A helical minibinder against the arginine repressor

An isoleucine on a beta strand of the arginine repressor lay at the heart of this binding site, among other nonpolar side chains, glycines and small polar residues. The target came from the Terrabacteria group, and the sequence may cover just one domain.

The target sequence was: MLAKRDRHAAIRRLVSGRPVGSQGELVAALASLGFEVTQATVSRDIAELGLAKVMRGEHSVYVNPEDLGPAARPASDERLRRILADIPVAIGRSGLILVLTGQPGTANVIAQAIDESTLSDQVGTVAGDNTLIVLFPDEPALDRWLERFHAIQAPAEPAALMEARSR

The 72-residue minibinder started as: SYAPTIISLLSSHLQRLARRIERRKEEGEDVEADEEKLRVYSRILRTVVEESGILTPTVTETLAMVESVLNN

Structure prediction before any mutation:
């Protein structure tokens, strides 16, 4: 029987050729090609093929993993910088773990901004309500990350203040 | 010490991740990335517990959940 291999090839072509935003849409598209399968089967096929779901405009769509490239969108420090300008964040350290304490209810927002940023040395983050941890593989990675984090947190020095300090 | 805060955050995250993995397996979704996170973060939790000496019923429950999910 060739059905599974042929079905997988059809799925890959469908998601490359047009926007497909749900498993139900994929089931319907496969039915029009002669593959009558359940949503449970399609869900397993998506997992086996490694398809990703990404935002394009207002809708999420499935894409083949090889079509993603290195990043779905460019990293940006802008949101993290805005957040750190408005929210005081205290930094603690325990071995290879940084402990960041912000305002009540802000830990997830800070963690998401870190994930969107150019900071990339971390293994990951875990956020509570006002506190998050940032995990590192080794001390050089932590040190590089922390230096960059402080640079993003620091406001740009006004030209007048720079001139006054150099007198 | 930061150990109690780290243990609390890691334990809560691991429990949520373990439940997410079980739910996604039931729905037939790929859980490989989530399982790798579970392995890495539980190893970190064990290290923090060993270094701090803070072993609580919550830690014990969390690690049992992790083992249950990864062995099934």

All verdicts on binding came from computed assessments of predicted structures, and neither the structures nor the outcomes were measured.

That isoleucine was the target's I133, and the binder's first helix covered it with I6, L9 and L10. On the same helix, Y2 rested against the target's G92, S94 and V99, and H13 against its V126. From the second helix, Y41 and I44 reached the target's L135. A script made each mutation on the best design so far, the current lead.

The first trial, L9R, was predicted to destabilize the complex severely. The binder's leucine, on helix 1, had packed against the target's T131, L132 and I133. With arginine there, no reliable placement of the binder emerged, so the new contacts could not be read. A long, charged side chain probably suited this largely nonpolar patch poorly.

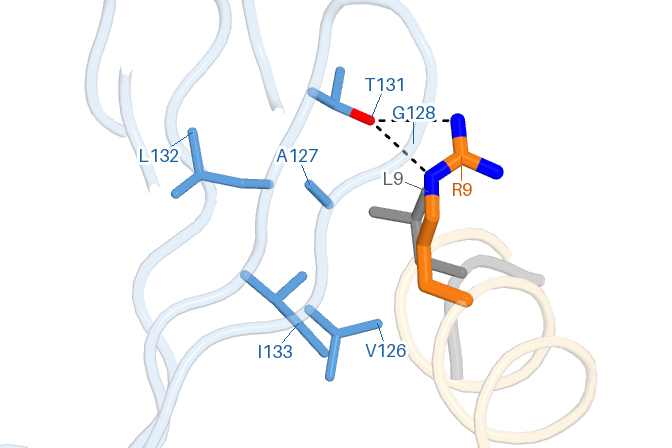
L9R is shown with the old side chain in gray, the new one in orange and target residues, including T131, L132 and I133, in blue. These views use one predicted model apiece and draw its polar contacts as dashes; the description keeps to bonds found in a majority of the models.

With V40I, on helix 2, the ranking stayed about level. Valine had only grazed the target's V123, and isoleucine did the same. The binder's I44 picked up a contact with the target's I97, to no evident benefit, and the mutation was dropped.

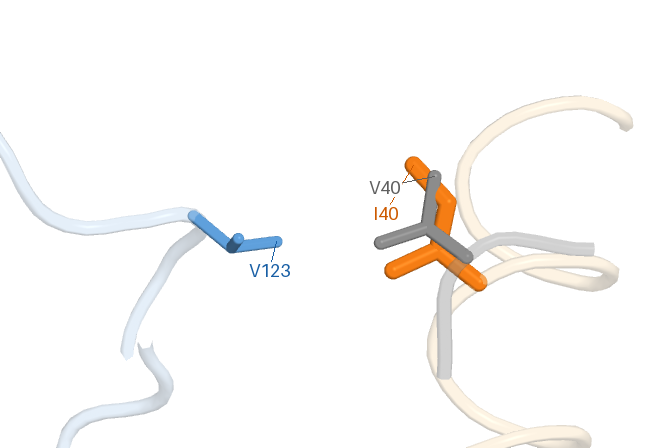
V40I is shown beside the target's V123.

E35K, also on helix 2, was expected neither to help nor to hurt. Neither glutamate nor lysine kept any lasting contact with the target, which probably explained why reversing the charge mattered so little.

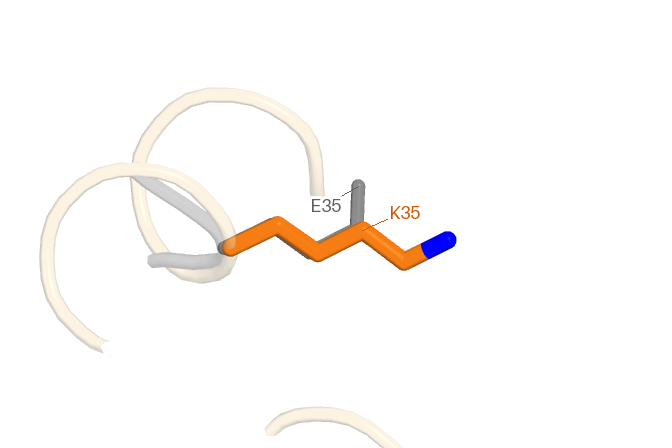
E35K is shown with the old binder overlaid on the new pose and no target residue near enough to draw.

The L9Q design was predicted to bind far worse than the current lead, still the starting sequence. Glutamine formed a hydrogen bond to the target's T131, but the leucine's packing on T131, L132 and I133 disappeared and the binder shifted. The polar bond apparently could not repay the loss of a fitted nonpolar side chain.

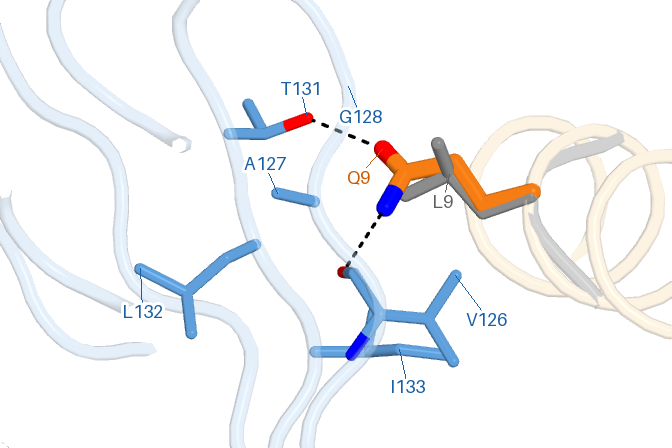
L9Q is shown near the target's T131, L132 and I133, with the old binder overlaid on the new pose.

Next came T5I, on helix 1, which was predicted to stabilize the complex. Threonine had merely brushed the target's T131, whereas isoleucine packed against it, and the binder's position adjusted. Trading a hydroxyl for more hydrocarbon plausibly turned a loose edge into useful contact. This design became the current lead.

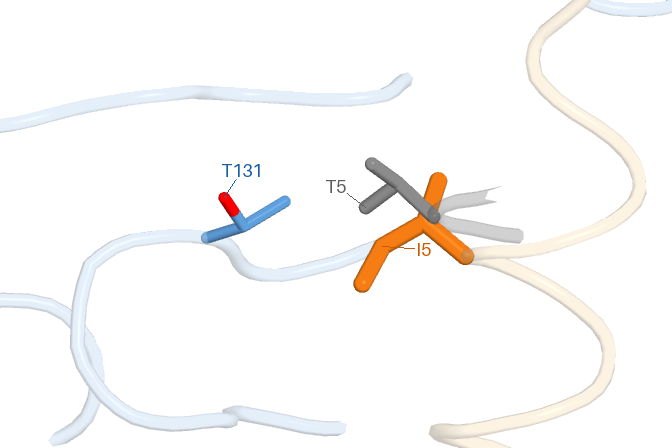
T5I is shown next to the target's T131.

Y2R, at the start of helix 1, ranked far worse than that new lead. Tyrosine had lain against the target's G92, S94 and V99, and arginine kept G92 and V99 but lost S94. Glycine has no side chain and leaves room for a flat ring to settle close to the strand, a fit that flexible, charged arginine probably could not reproduce.

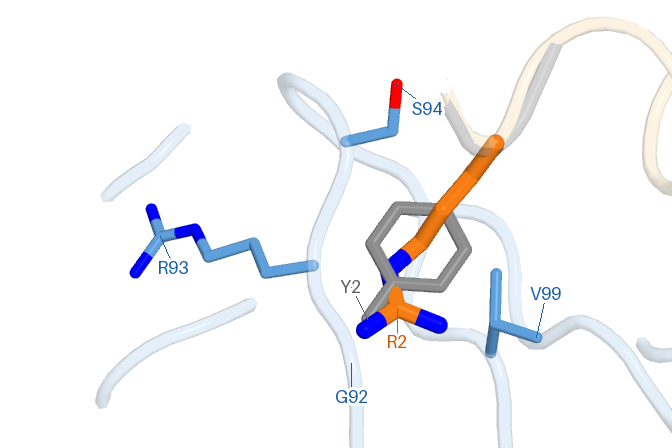
Y2R is shown with the target's G92, R93, S94 and V99, the old binder overlaid on the new pose.

On helix 3, S68R left predicted binding essentially unchanged. The serine had no persistent contact with the target, and the much longer arginine found none either, so the current lead stood.

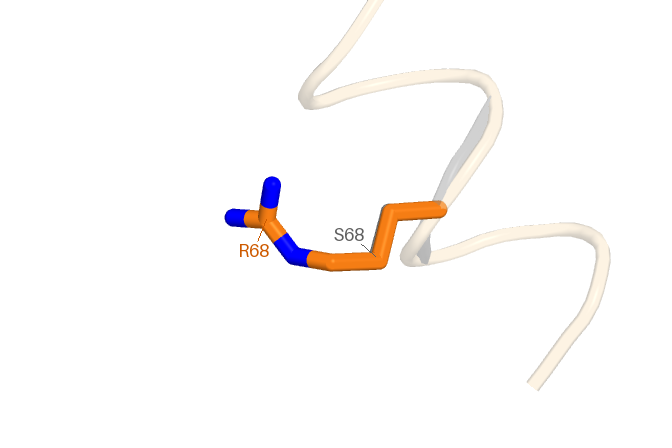
S68R is shown with the old binder overlaid on the new pose and no target residue within drawing range.

D34L ranked about the same as the current lead. The binder moved on the target, yet this helix 2 position stayed out of steady contact as either aspartate or leucine. The added hydrocarbon seemed to have nothing on the target to cover.

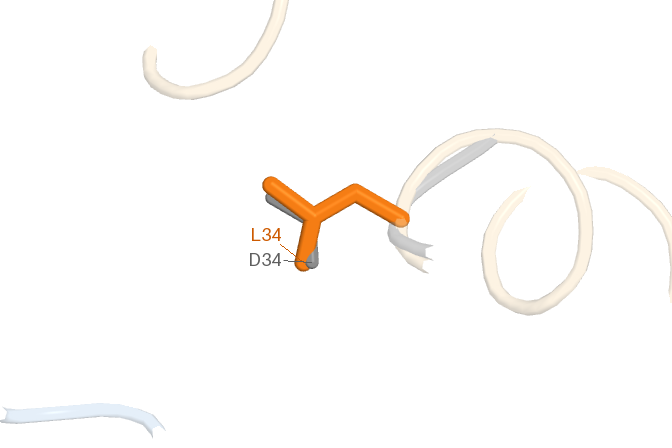
D34L is shown with the old binder overlaid on the new pose and no target residue close enough to appear.

For E32K, the prediction was again little change. Both the acidic and the basic side chain at this helix 2 position lacked a regular partner on the target. None of these surface changes was carried forward.

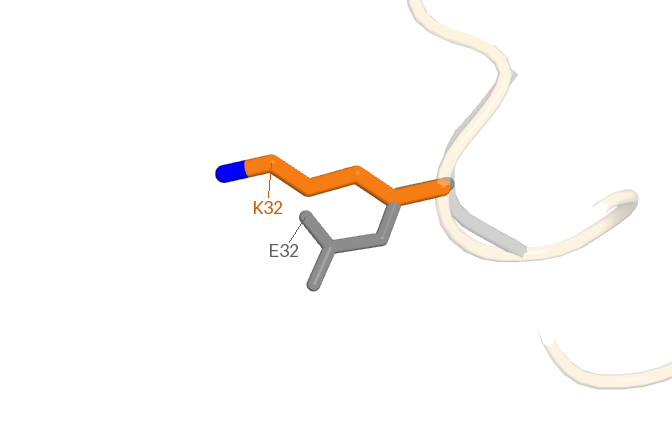
E32K is shown with the old binder overlaid on the new pose, too far from the target for any of its residues to be drawn.

Y2S was expected to hurt binding badly. Where the tyrosine ring had covered the target's G92, S94 and V99, serine made only glancing contact with V99. Serine offered a hydroxyl but no ring, so together with arginine it suggested that this spot needed a broad, nonpolar face.

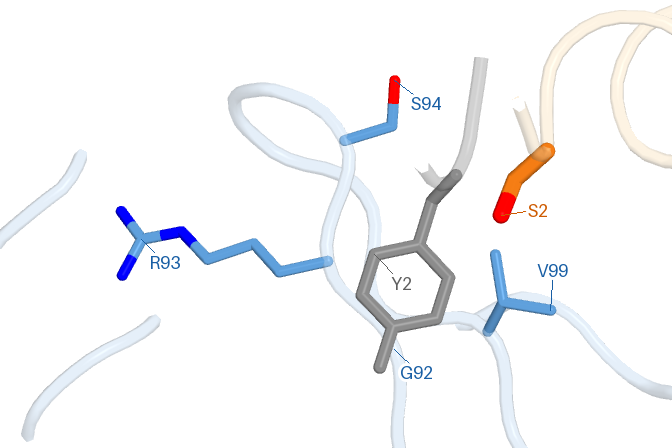
Y2S is shown against the target's G92, R93, S94 and V99.

A large destabilization of the complex was predicted for L10E, on helix 1. Glutamate still packed against the target's I133, as leucine had, while the binder's Y41 lost its contact with the target's V126. Holding a carboxylate against a hydrocarbon side chain likely carried a cost in lost water that touching alone could not offset.

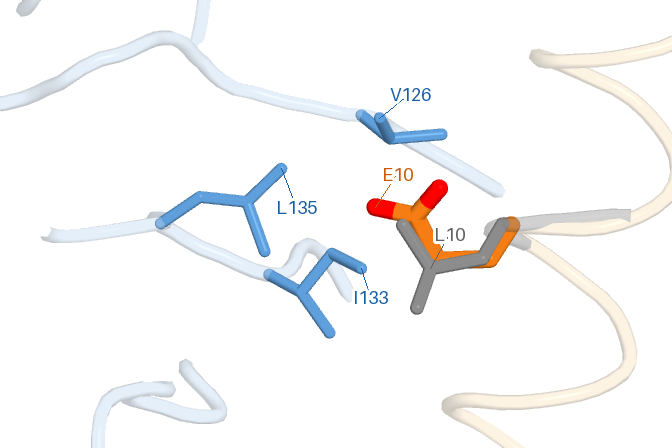
L10E is shown near the target's V126, I133 and L135, with the old binder overlaid on the new pose.

The L9V variant ranked far worse. In the current lead, leucine packed on the target's T131 and I133, and valine gave up both and met V126 instead. Being nonpolar was evidently not enough here. Valine is shorter and branches nearer the backbone, and it probably lacked the reach to fill the same space.

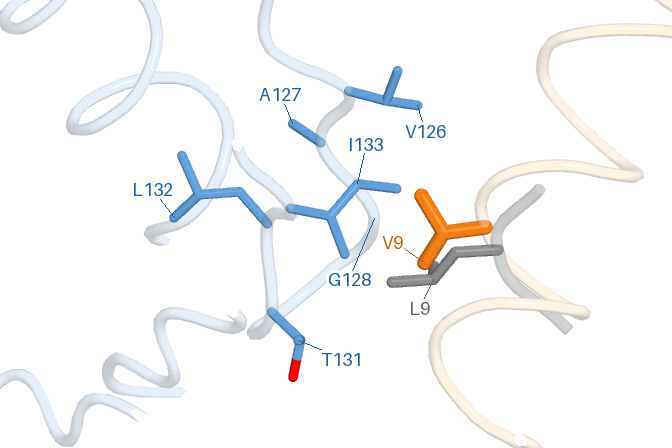
L9V is shown among target residues including V126, T131 and I133.

Y2F was predicted to bind about as well as the current lead. Phenylalanine lay on the target's G92, S94 and V99 just as tyrosine did. Since removing only the hydroxyl made little difference, while arginine and serine fared badly, the aromatic ring appeared to be what counted. The lead kept its tyrosine.

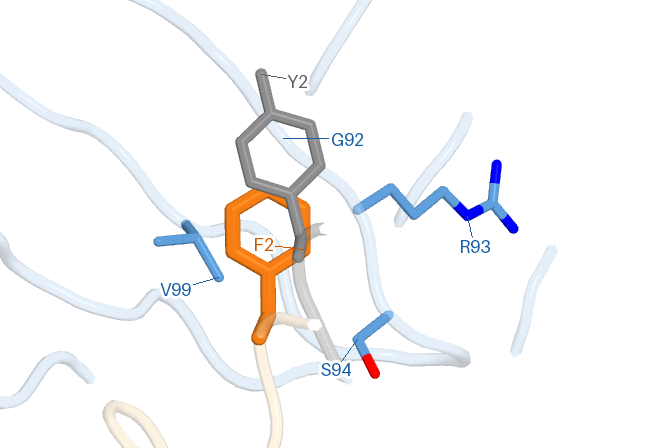
Y2F is shown with the target's G92, R93, S94 and V99.

With L9H, the design was predicted to bind much worse. Histidine retained the leucine's packing on the target's T131 and I133 and added hydrogen bonds to T131, including to its backbone. Those contacts did not explain the result. Taken with arginine, glutamine and valine, it suggested that the position needed both the shape and the nonpolar character of leucine.

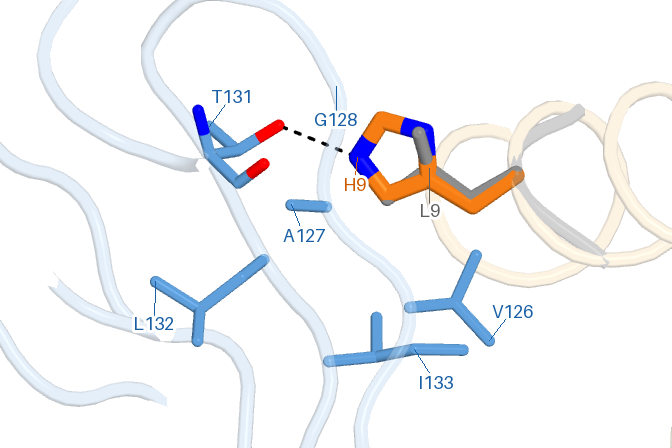
L9H is shown among target residues including T131, L132 and I133.

V48W, on helix 2, was predicted to stabilize the complex greatly. Valine had scarcely reached the target's I97, whereas tryptophan packed on I97 and S94 and formed a hydrogen bond to S94. An indole can suit such a mixed surface, offering a broad ring for packing and an NH for bonding. The binder also shifted, bringing its Y41 and I44 onto the target's V123 and taking its I6 off I133, so the gain may have come partly from the new seating. This design became the current lead.

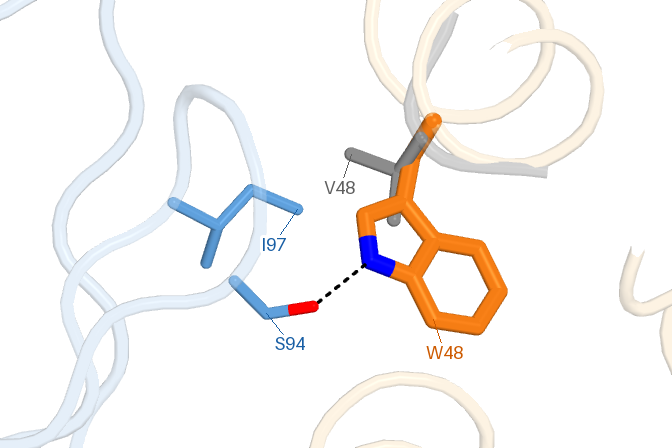
V48W is shown with the target's S94 and I97, the old binder overlaid on the new pose.

I44Y, one turn back along helix 2, ranked worse than that lead. Isoleucine had packed on the target's I97, V123 and L135. Tyrosine kept V123 and L135 and reached F136, hydrogen bonding to its backbone, but let go of I97. The binder's Y41 also lost V123, and its W48 lost I97. The larger ring seemed to have gained its bond at the expense of the surrounding packing, and it was not kept.

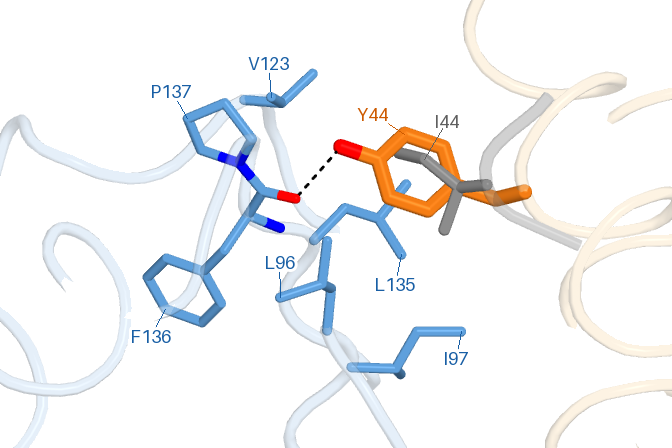
I44Y is shown among target residues including I97, V123, L135 and F136.

The best design overall was therefore T5I/V48W, which ranked far better than the start and had a confidently predicted interface.

Its sequence was: SYAPIIISLLSSHLQRLARRIERRKEEGEDVEADEEKLRVYSRILRTWVEESGILTPTVTETLAMVESVLNN

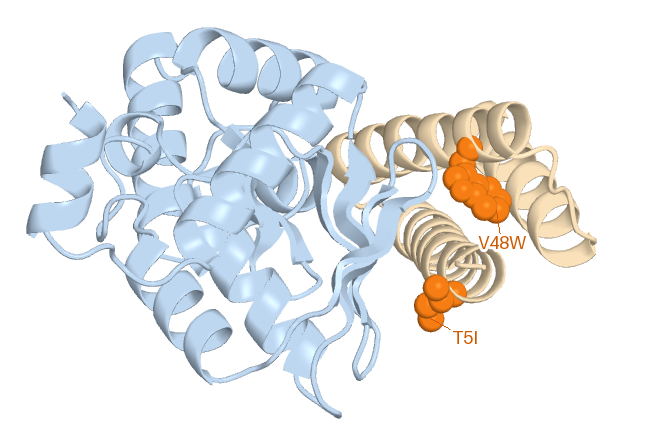
The whole final complex is shown with the target in pale blue, the binder in pale orange and the side chains changed by T5I/V48W as orange spheres.

For this target, the predictions favored a mostly nonpolar face spread over two binder helices. On helix 1, they favored an aromatic ring at position 2, tyrosine or phenylalanine, over the target's G92 and V99, isoleucine at 5 against T131, and leucines at 9 and 10 against I133. On helix 2, they favored isoleucine at 44 among the target's I97, V123 and L135, and tryptophan at 48 against S94 and I97. The binder's I6, H13 and Y41 also lay in the interface but were never varied, and V40 joined them in the final model.

The predictions argued against charge at binder positions 2, 9 and 10, smaller side chains at 2 and 9, and tyrosine at 44. New hydrogen bonds did not rescue designs that gave up a well-fitted nonpolar side chain, and the changes tried away from the target made little difference. Both predicted gains came from enlarging a residue that had been almost out of reach of the target until it packed properly.